Side-chain swaps in a minibinder for a diguanylate cyclase

The target is a diguanylate cyclase from Burkholderiales, possibly a single domain of it.

Target sequence: MRISLSRGLDSGPGELDVELFEYSLDWLLEAHRRYGEPVFSLICLRLSNMPQVAAALGEAQGQALVDSLLVRFVDSVRAADRCTQTGDDTLWLLLPYTDGEARMKVEQRLRRLSDLFEDQSPAIGLQVGGVTAPMDLRMHEDAGILMERVASRLS

Starting binder: MDDEDRRESRLEFLDENFKRLLKIIGSRLQEVVEFIAEHPDDGDAVVDALEDFPRFARKAEYFAPLFFEILLR

The two are predicted to dock like this:
Amino acid sequence: MRISLSRGLDSGPGELDVELFEYSLDWLLEAHRRYGEPVFSLICLRLSNMPQVAAALGEAQGQALVDSLLVRFVDSVRAADRCTQTGDDTLWLLLPYTDGEARMKVEQRLRRLSDLFEDQSPAIGLQVGGVTAPMDLRMHEDAGILMERVASRLS
Amino acid sequence: MDDEDRRESRLEFLDENFKRLLKIIGSRLQEVVEFIAEHPDDGDAVVDALEDFPRFARKAEYFAPLFFEILLR
């Protein structure tokens, strides 16, 4: 039995197919290299225990819980932000004009999404991580390489 | 760099990235065409594939204007 983030993510103006999200990220990376602006941030959020939630609550109730979390995630997205999904359990947020201090505040808000479900058994496991241009960039990273690095370092 | 040179550089960057976007859209269309060619007798699958492309293209159109604001400031 599986539950999936793909059921709950609405096609709003900020939601993109992953190809278009990567295009957006590559655009910001290249703009930053050429012009030194804008600063921007990239955040990844992963639900680390979806199978355990589905086993404990059943598919319908587990999916409803995940759908509720997705509503909160989408509500955190501003008009200029873009989001996408990779796999069944991973969300991405691209934040133009967002420095490292602002990114950390967004990450903190995203981590607290699990607080809405603290009385669940099992608790929802959230992992979050991100980077900010230019301070966290490495040479010769395109969007795909950067996303892989961020996803490998979630906590 | 004077103001005219800066404007030309920004227009060149936008042109390059618009062409990349058109290639992404074209690749998605090519995938749809190839899928239909491989499954000509599966009517439901063909309809689904034909509906996928306009939905994808619409998202690409909505994306570009927001980045103009970022790059042209």

All structures and binding effects here are computed, not measured.

Problem: What happens when the binder's second helix takes Leu66 to Lys and Phe68 to Arg?

Solution: Predicted affinity decreases sharply, and the binding pose becomes uncertain. Neither original residue touches the target consistently, so lost contacts offer no explanation. The starting design remains the reference.

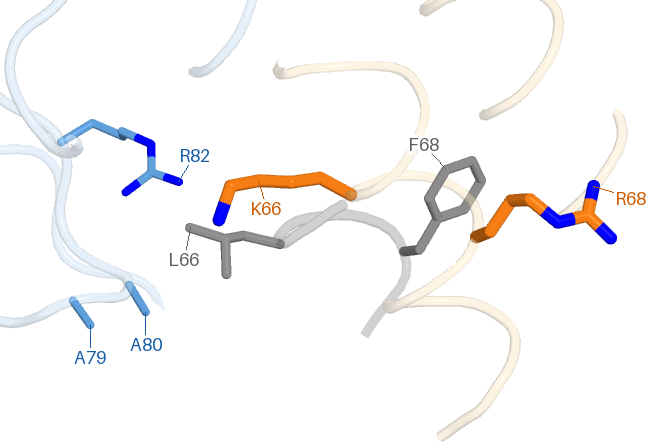
Leu66 to Lys and Phe68 to Arg, overlaid on the earlier pose near target Ala79, Ala80 and Arg82, with old side chains gray, new ones orange and target residues blue. Here and below, any dashes link polar atoms that lie close in one sampled model; the text follows the consensus of the predictions, so the two can differ.

Problem: How does Phe67 to Gln, in the same helix, fare?

Solution: Predicted affinity holds steady. Gln keeps the ring's contact with target Trp27 and adds a hydrogen bond to target Ser24, while binder Phe63 loses Trp27. Gains and losses may cancel, and the swap is not kept.

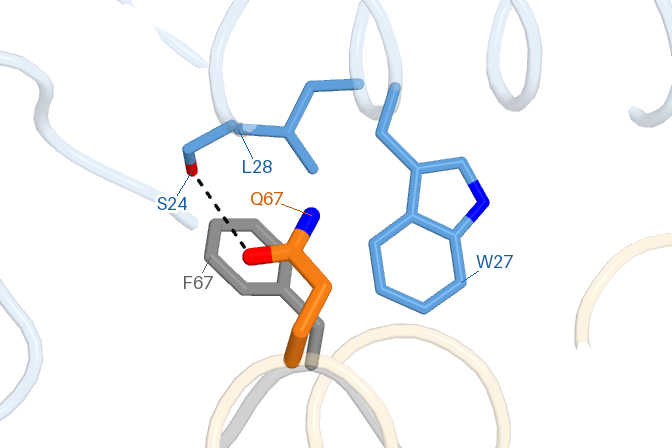
Phe67 to Gln beside target Ser24, Trp27 and Leu28.

Problem: What does Phe13 to Tyr do in the binder's first helix?

Solution: The modelled interface deteriorates. Both rings nestle among target Trp27, Glu30, Ala31, Arg34 and Tyr35, and Tyr adds hydrogen bonds to the backbone of Trp27 and Ala31. Burying a hydroxyl may cost more than those bonds repay, so Phe stays.

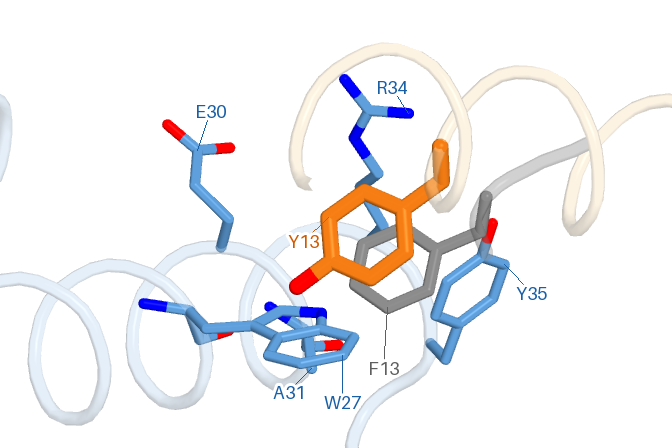
Phe13 to Tyr among target Trp27, Glu30, Ala31, Arg34 and Tyr35.

Problem: What about Phe13 to His?

Solution: Predicted affinity decreases, and no reliable pose emerges. A smaller, more polar ring is probably a poor substitute in the pocket between target Trp27 and Tyr35. The reference is unchanged.

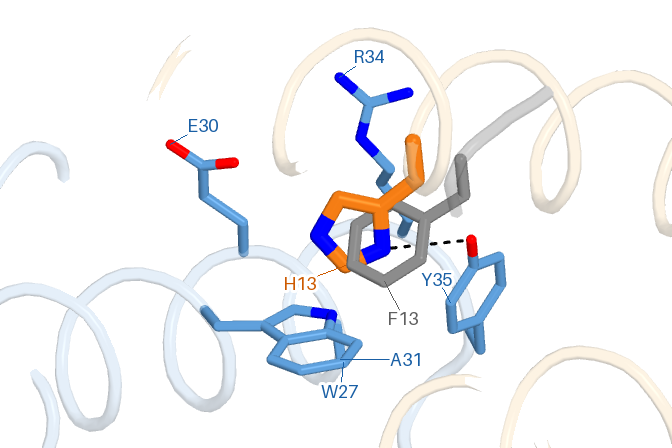
Phe13 to His among target Trp27, Glu30, Ala31, Arg34 and Tyr35.

Problem: How does the binder respond to Asn17 to Glu with Phe67 to Met?

Solution: The modelled interface deteriorates badly, leaving the binder's placement in doubt. Asn17 normally lies against target Tyr23 and Trp27, and Phe67 against Trp27. Burying a charge there could be costly, but this round cannot separate the swaps. Both are dropped.

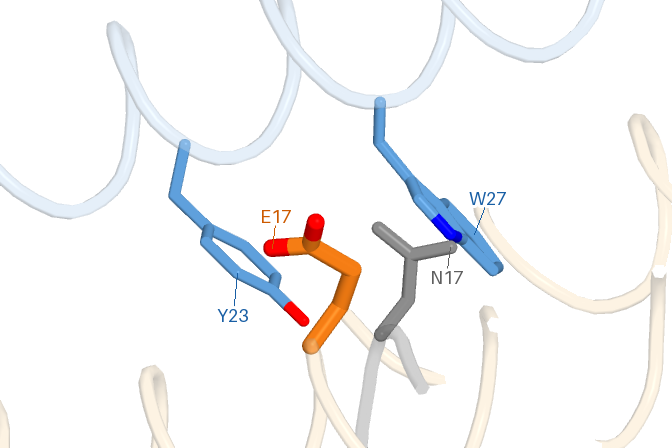
Asn17 to Glu beside target Tyr23 and Trp27.

Problem: What follows from Asn17 to Pro and Arg28 to Lys, both in the first helix?

Solution: Predicted affinity decreases steeply, with no trustworthy pose. Proline tends to disrupt helices, and Lys may not reproduce Arg28's salt bridges to target Asp17 and Glu19. Either could be responsible, and neither is kept.

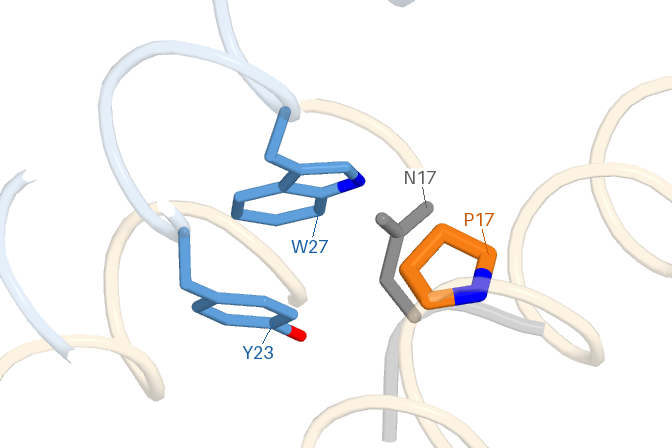
Asn17 to Pro beside target Tyr23 and Trp27.

Problem: What does Asn17 to Ser do?

Solution: The modelled interface improves. The position keeps its backbone hydrogen bond to target Tyr23, and Ser hydrogen-bonds to target Trp27 where Asn rested against both rings. Binder Phe67 now reaches Tyr23 too. A small polar residue may let the helices settle more comfortably here. This design becomes the reference.

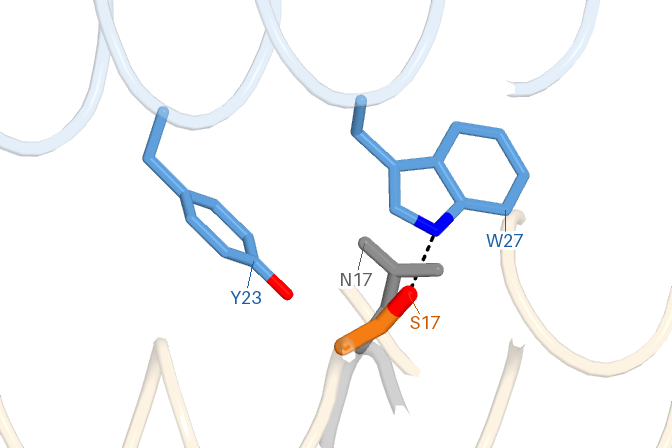
Asn17 to Ser beside target Tyr23 and Trp27.

Problem: With Ser17 in place, how does Phe67 to Leu fare?

Solution: Predicted affinity decreases. Leu retains target Trp27 but loses Tyr23, and binder Leu66, Glu69 and Ile70 each give up an aromatic partner. Its branched shape may fit poorly, and the swap is discarded.

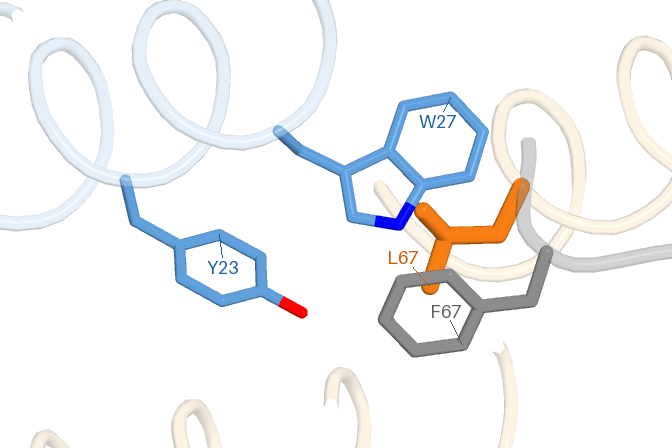
Phe67 to Leu beside target Tyr23 and Trp27.

Problem: What comes of reversing a first-helix charge with Arg10 to Asp?

Solution: The modelled interface is about as good as before. Asp touches target Tyr35, as Arg does, and adds a hydrogen bond to it, while binder Ser17 loses its bond to target Trp27. Charge seems to matter little here, and Arg stays.

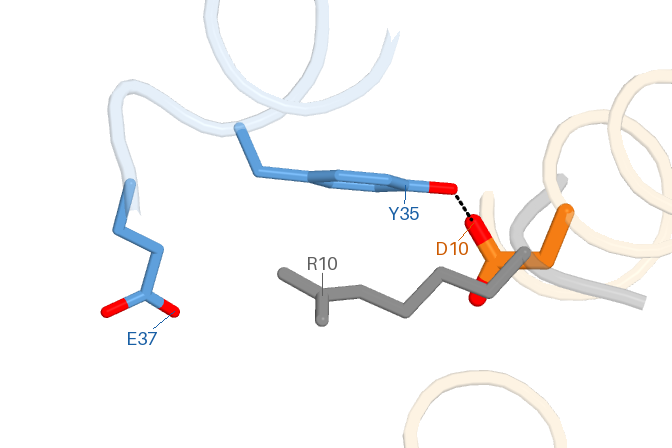
Arg10 to Asp near target Tyr35 and Glu37.

Problem: What if the binder takes Glu16 to Met and Asp52 to Gln, one in each helix?

Solution: Predicted affinity decreases. Glu16's salt bridge to target Arg34 gives way to a glancing Met contact. Gln52 removes a negative charge near target Asp17 but loses contact with target Ile3. The missing bridge is a plausible cause, though not an isolated one, and the pair is dropped.

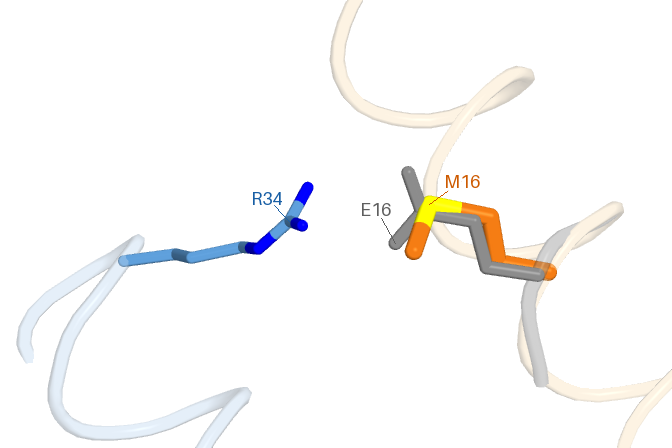
Glu16 to Met beside target Arg34.

Problem: How does Phe13 to Tyr behave on the Ser17 reference?

Solution: The modelled interface deteriorates, this time greatly. Tyr occupies the same pocket and hydrogen-bonds to the backbone of target Trp27, while binder Leu66 loses Trp27. The pocket again appears to favor a nonpolar ring, so Phe remains.

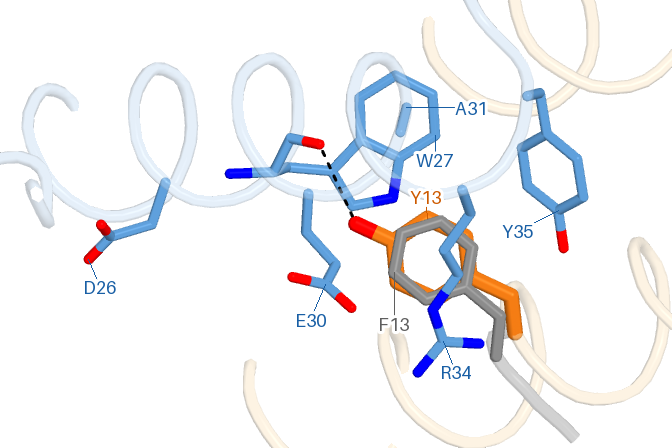
Phe13 to Tyr among target Asp26, Trp27, Glu30, Ala31, Arg34 and Tyr35.

Problem: What does Leu66 to Lys do by itself?

Solution: Predicted affinity is essentially unchanged. Leu rests against target Trp27 in this reference, whereas Lys only grazes target Arg82. That tolerance casts suspicion on Phe68 to Arg in the first round, although the surrounding design differs. Leu stays.

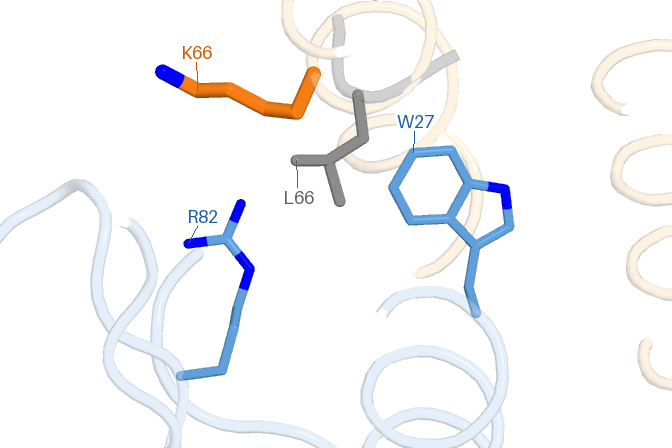
Leu66 to Lys near target Trp27 and Arg82.

Problem: And Leu66 to Gln?

Solution: The modelled interface stays level. Gln brushes target Ser24, Trp27, Leu28 and Pro96 in place of Leu's firmer hold on Trp27, suggesting that this hold contributes little. The reference stands.

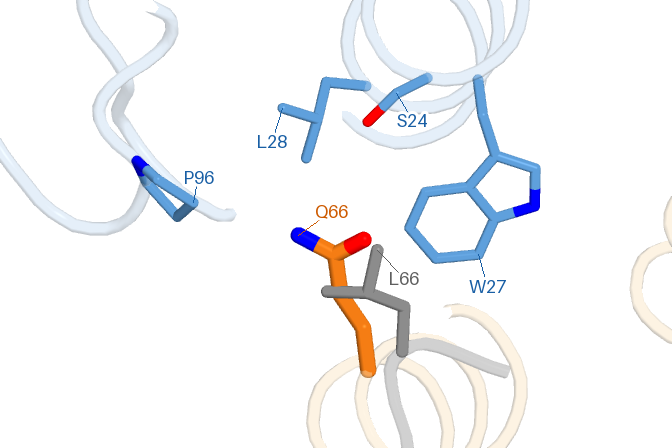
Leu66 to Gln near target Ser24, Trp27, Leu28 and Pro96.

Problem: How do Arg55 to Tyr and Tyr62 to Leu fare together in the second helix?

Solution: Predicted affinity decreases. Tyr55 reaches target Gly8 and Leu9, where Arg has no stable partner in the reference. Leu62 turns a faint contact with target Arg82 into a hydrogen bond through its own backbone. Binder Lys59 loses its salt bridge to target Asp17, but the contacts give no clear cause. Neither swap is kept.

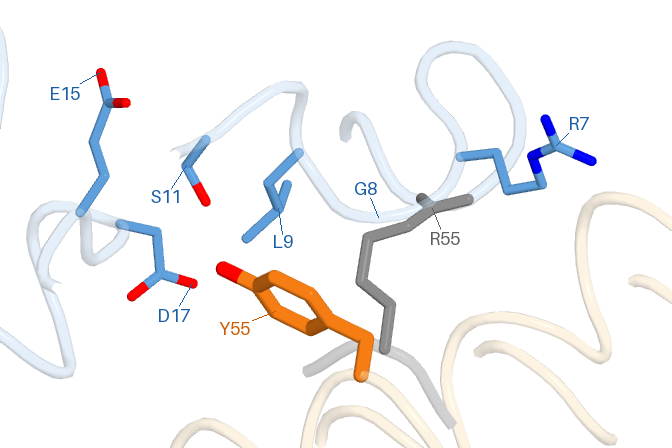
Arg55 to Tyr near target Arg7, Gly8, Leu9, Ser11, Glu15 and Asp17.

Problem: What does Phe67 to Met do on its own?

Solution: Predicted affinity increases. Met keeps target Trp27 and gives up Tyr23, while binder Phe63 regains Trp27 and binder Ile70 shifts from target Tyr35 to Pro38. A flexible, unbranched chain may adapt to Trp27 better than Leu, while being more hydrophobic than Gln. This also points to Glu17 as the likelier trouble in the earlier pairing. Met67 joins Ser17 in the reference.

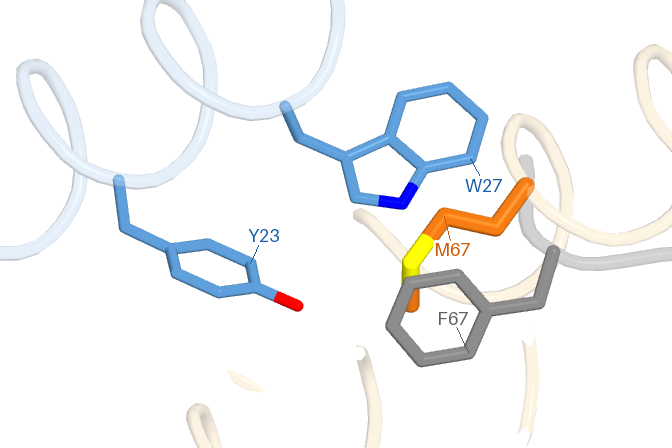
Phe67 to Met beside target Tyr23 and Trp27.

Problem: What is the effect of Leu66 to Tyr?

Solution: The modelled interface deteriorates. Tyr contacts target Pro96 just as Leu now does, but binder Glu69 loses target Tyr97. A bulky ring may crowd a spot that accommodates flexible Lys and Gln. Leu is retained.

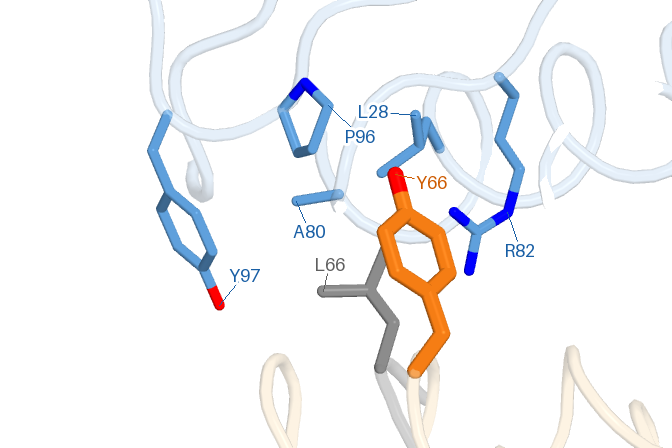
Leu66 to Tyr near target Leu28, Ala80, Arg82, Pro96 and Tyr97.

Problem: What happens with Ile24 to Val in the first helix and Tyr62 to Asp in the second?

Solution: The modelled interface improves. Ile24's contact with target Tyr23 becomes a light Val touch on Glu19, Leu20 and Tyr23. Asp62 keeps Tyr's contact with target Pro13 and bonds through its own backbone to target Arg82. Leu62 makes that bond too, so the negative charge near Arg82 may matter more, but neither swap can be credited alone. Both are kept.

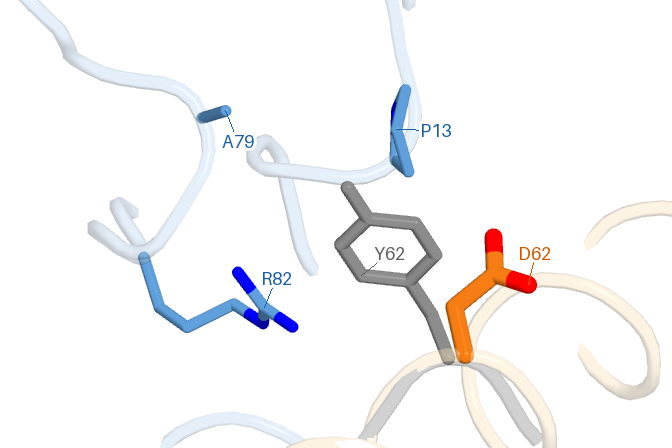
Tyr62 to Asp near target Pro13, Ala79 and Arg82.

The best design overall carries Asn17 to Ser, Ile24 to Val, Tyr62 to Asp and Phe67 to Met. Its modelled pose is confident, and its predicted affinity is far higher than that of the starting binder.

Final binder: MDDEDRRESRLEFLDESFKRLLKVIGSRLQEVVEFIAEHPDDGDAVVDALEDFPRFARKAEDFAPLMFEILLR

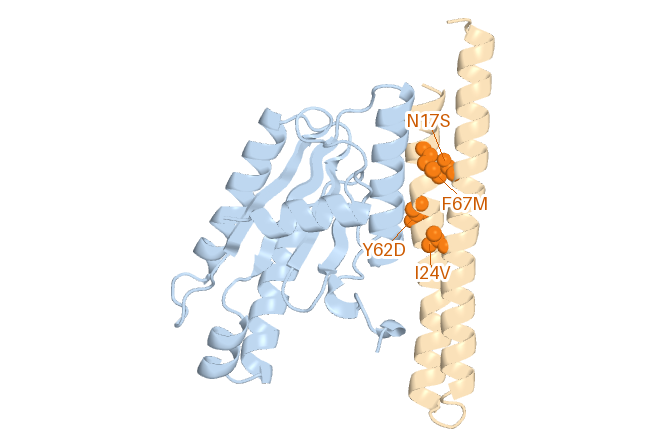
The final complex, with the target pale blue, the binder pale orange and changed side chains as orange spheres.

The predictions favor a binder that covers the target's helical face, especially Tyr23, Trp27 and Tyr35. Binder position 13 does best as Phe, position 17 as a small Ser that can hydrogen-bond to Trp27, and position 67 as a flexible, hydrophobic Met. Binder Leu21, Phe56, Phe63, Ile70 and Leu71 complete the nonpolar surface, though none is swapped here.

Around that core, the models pair opposite charges: binder Glu16 with target Arg34, binder Arg28 with target Asp17 and Glu19, and binder Lys59 with target Glu15. Binder Val24 and Asp62 are favored as a pair. Binder position 10 accepts Arg or Asp, and position 66 accepts Leu, Lys or Gln.

The predictions argue against Tyr or His at binder position 13, Leu at 67 and Tyr at 66. Glu or Pro at 17, Arg at 68 and the loss of Glu16 are also suspect, though each appears only alongside another swap.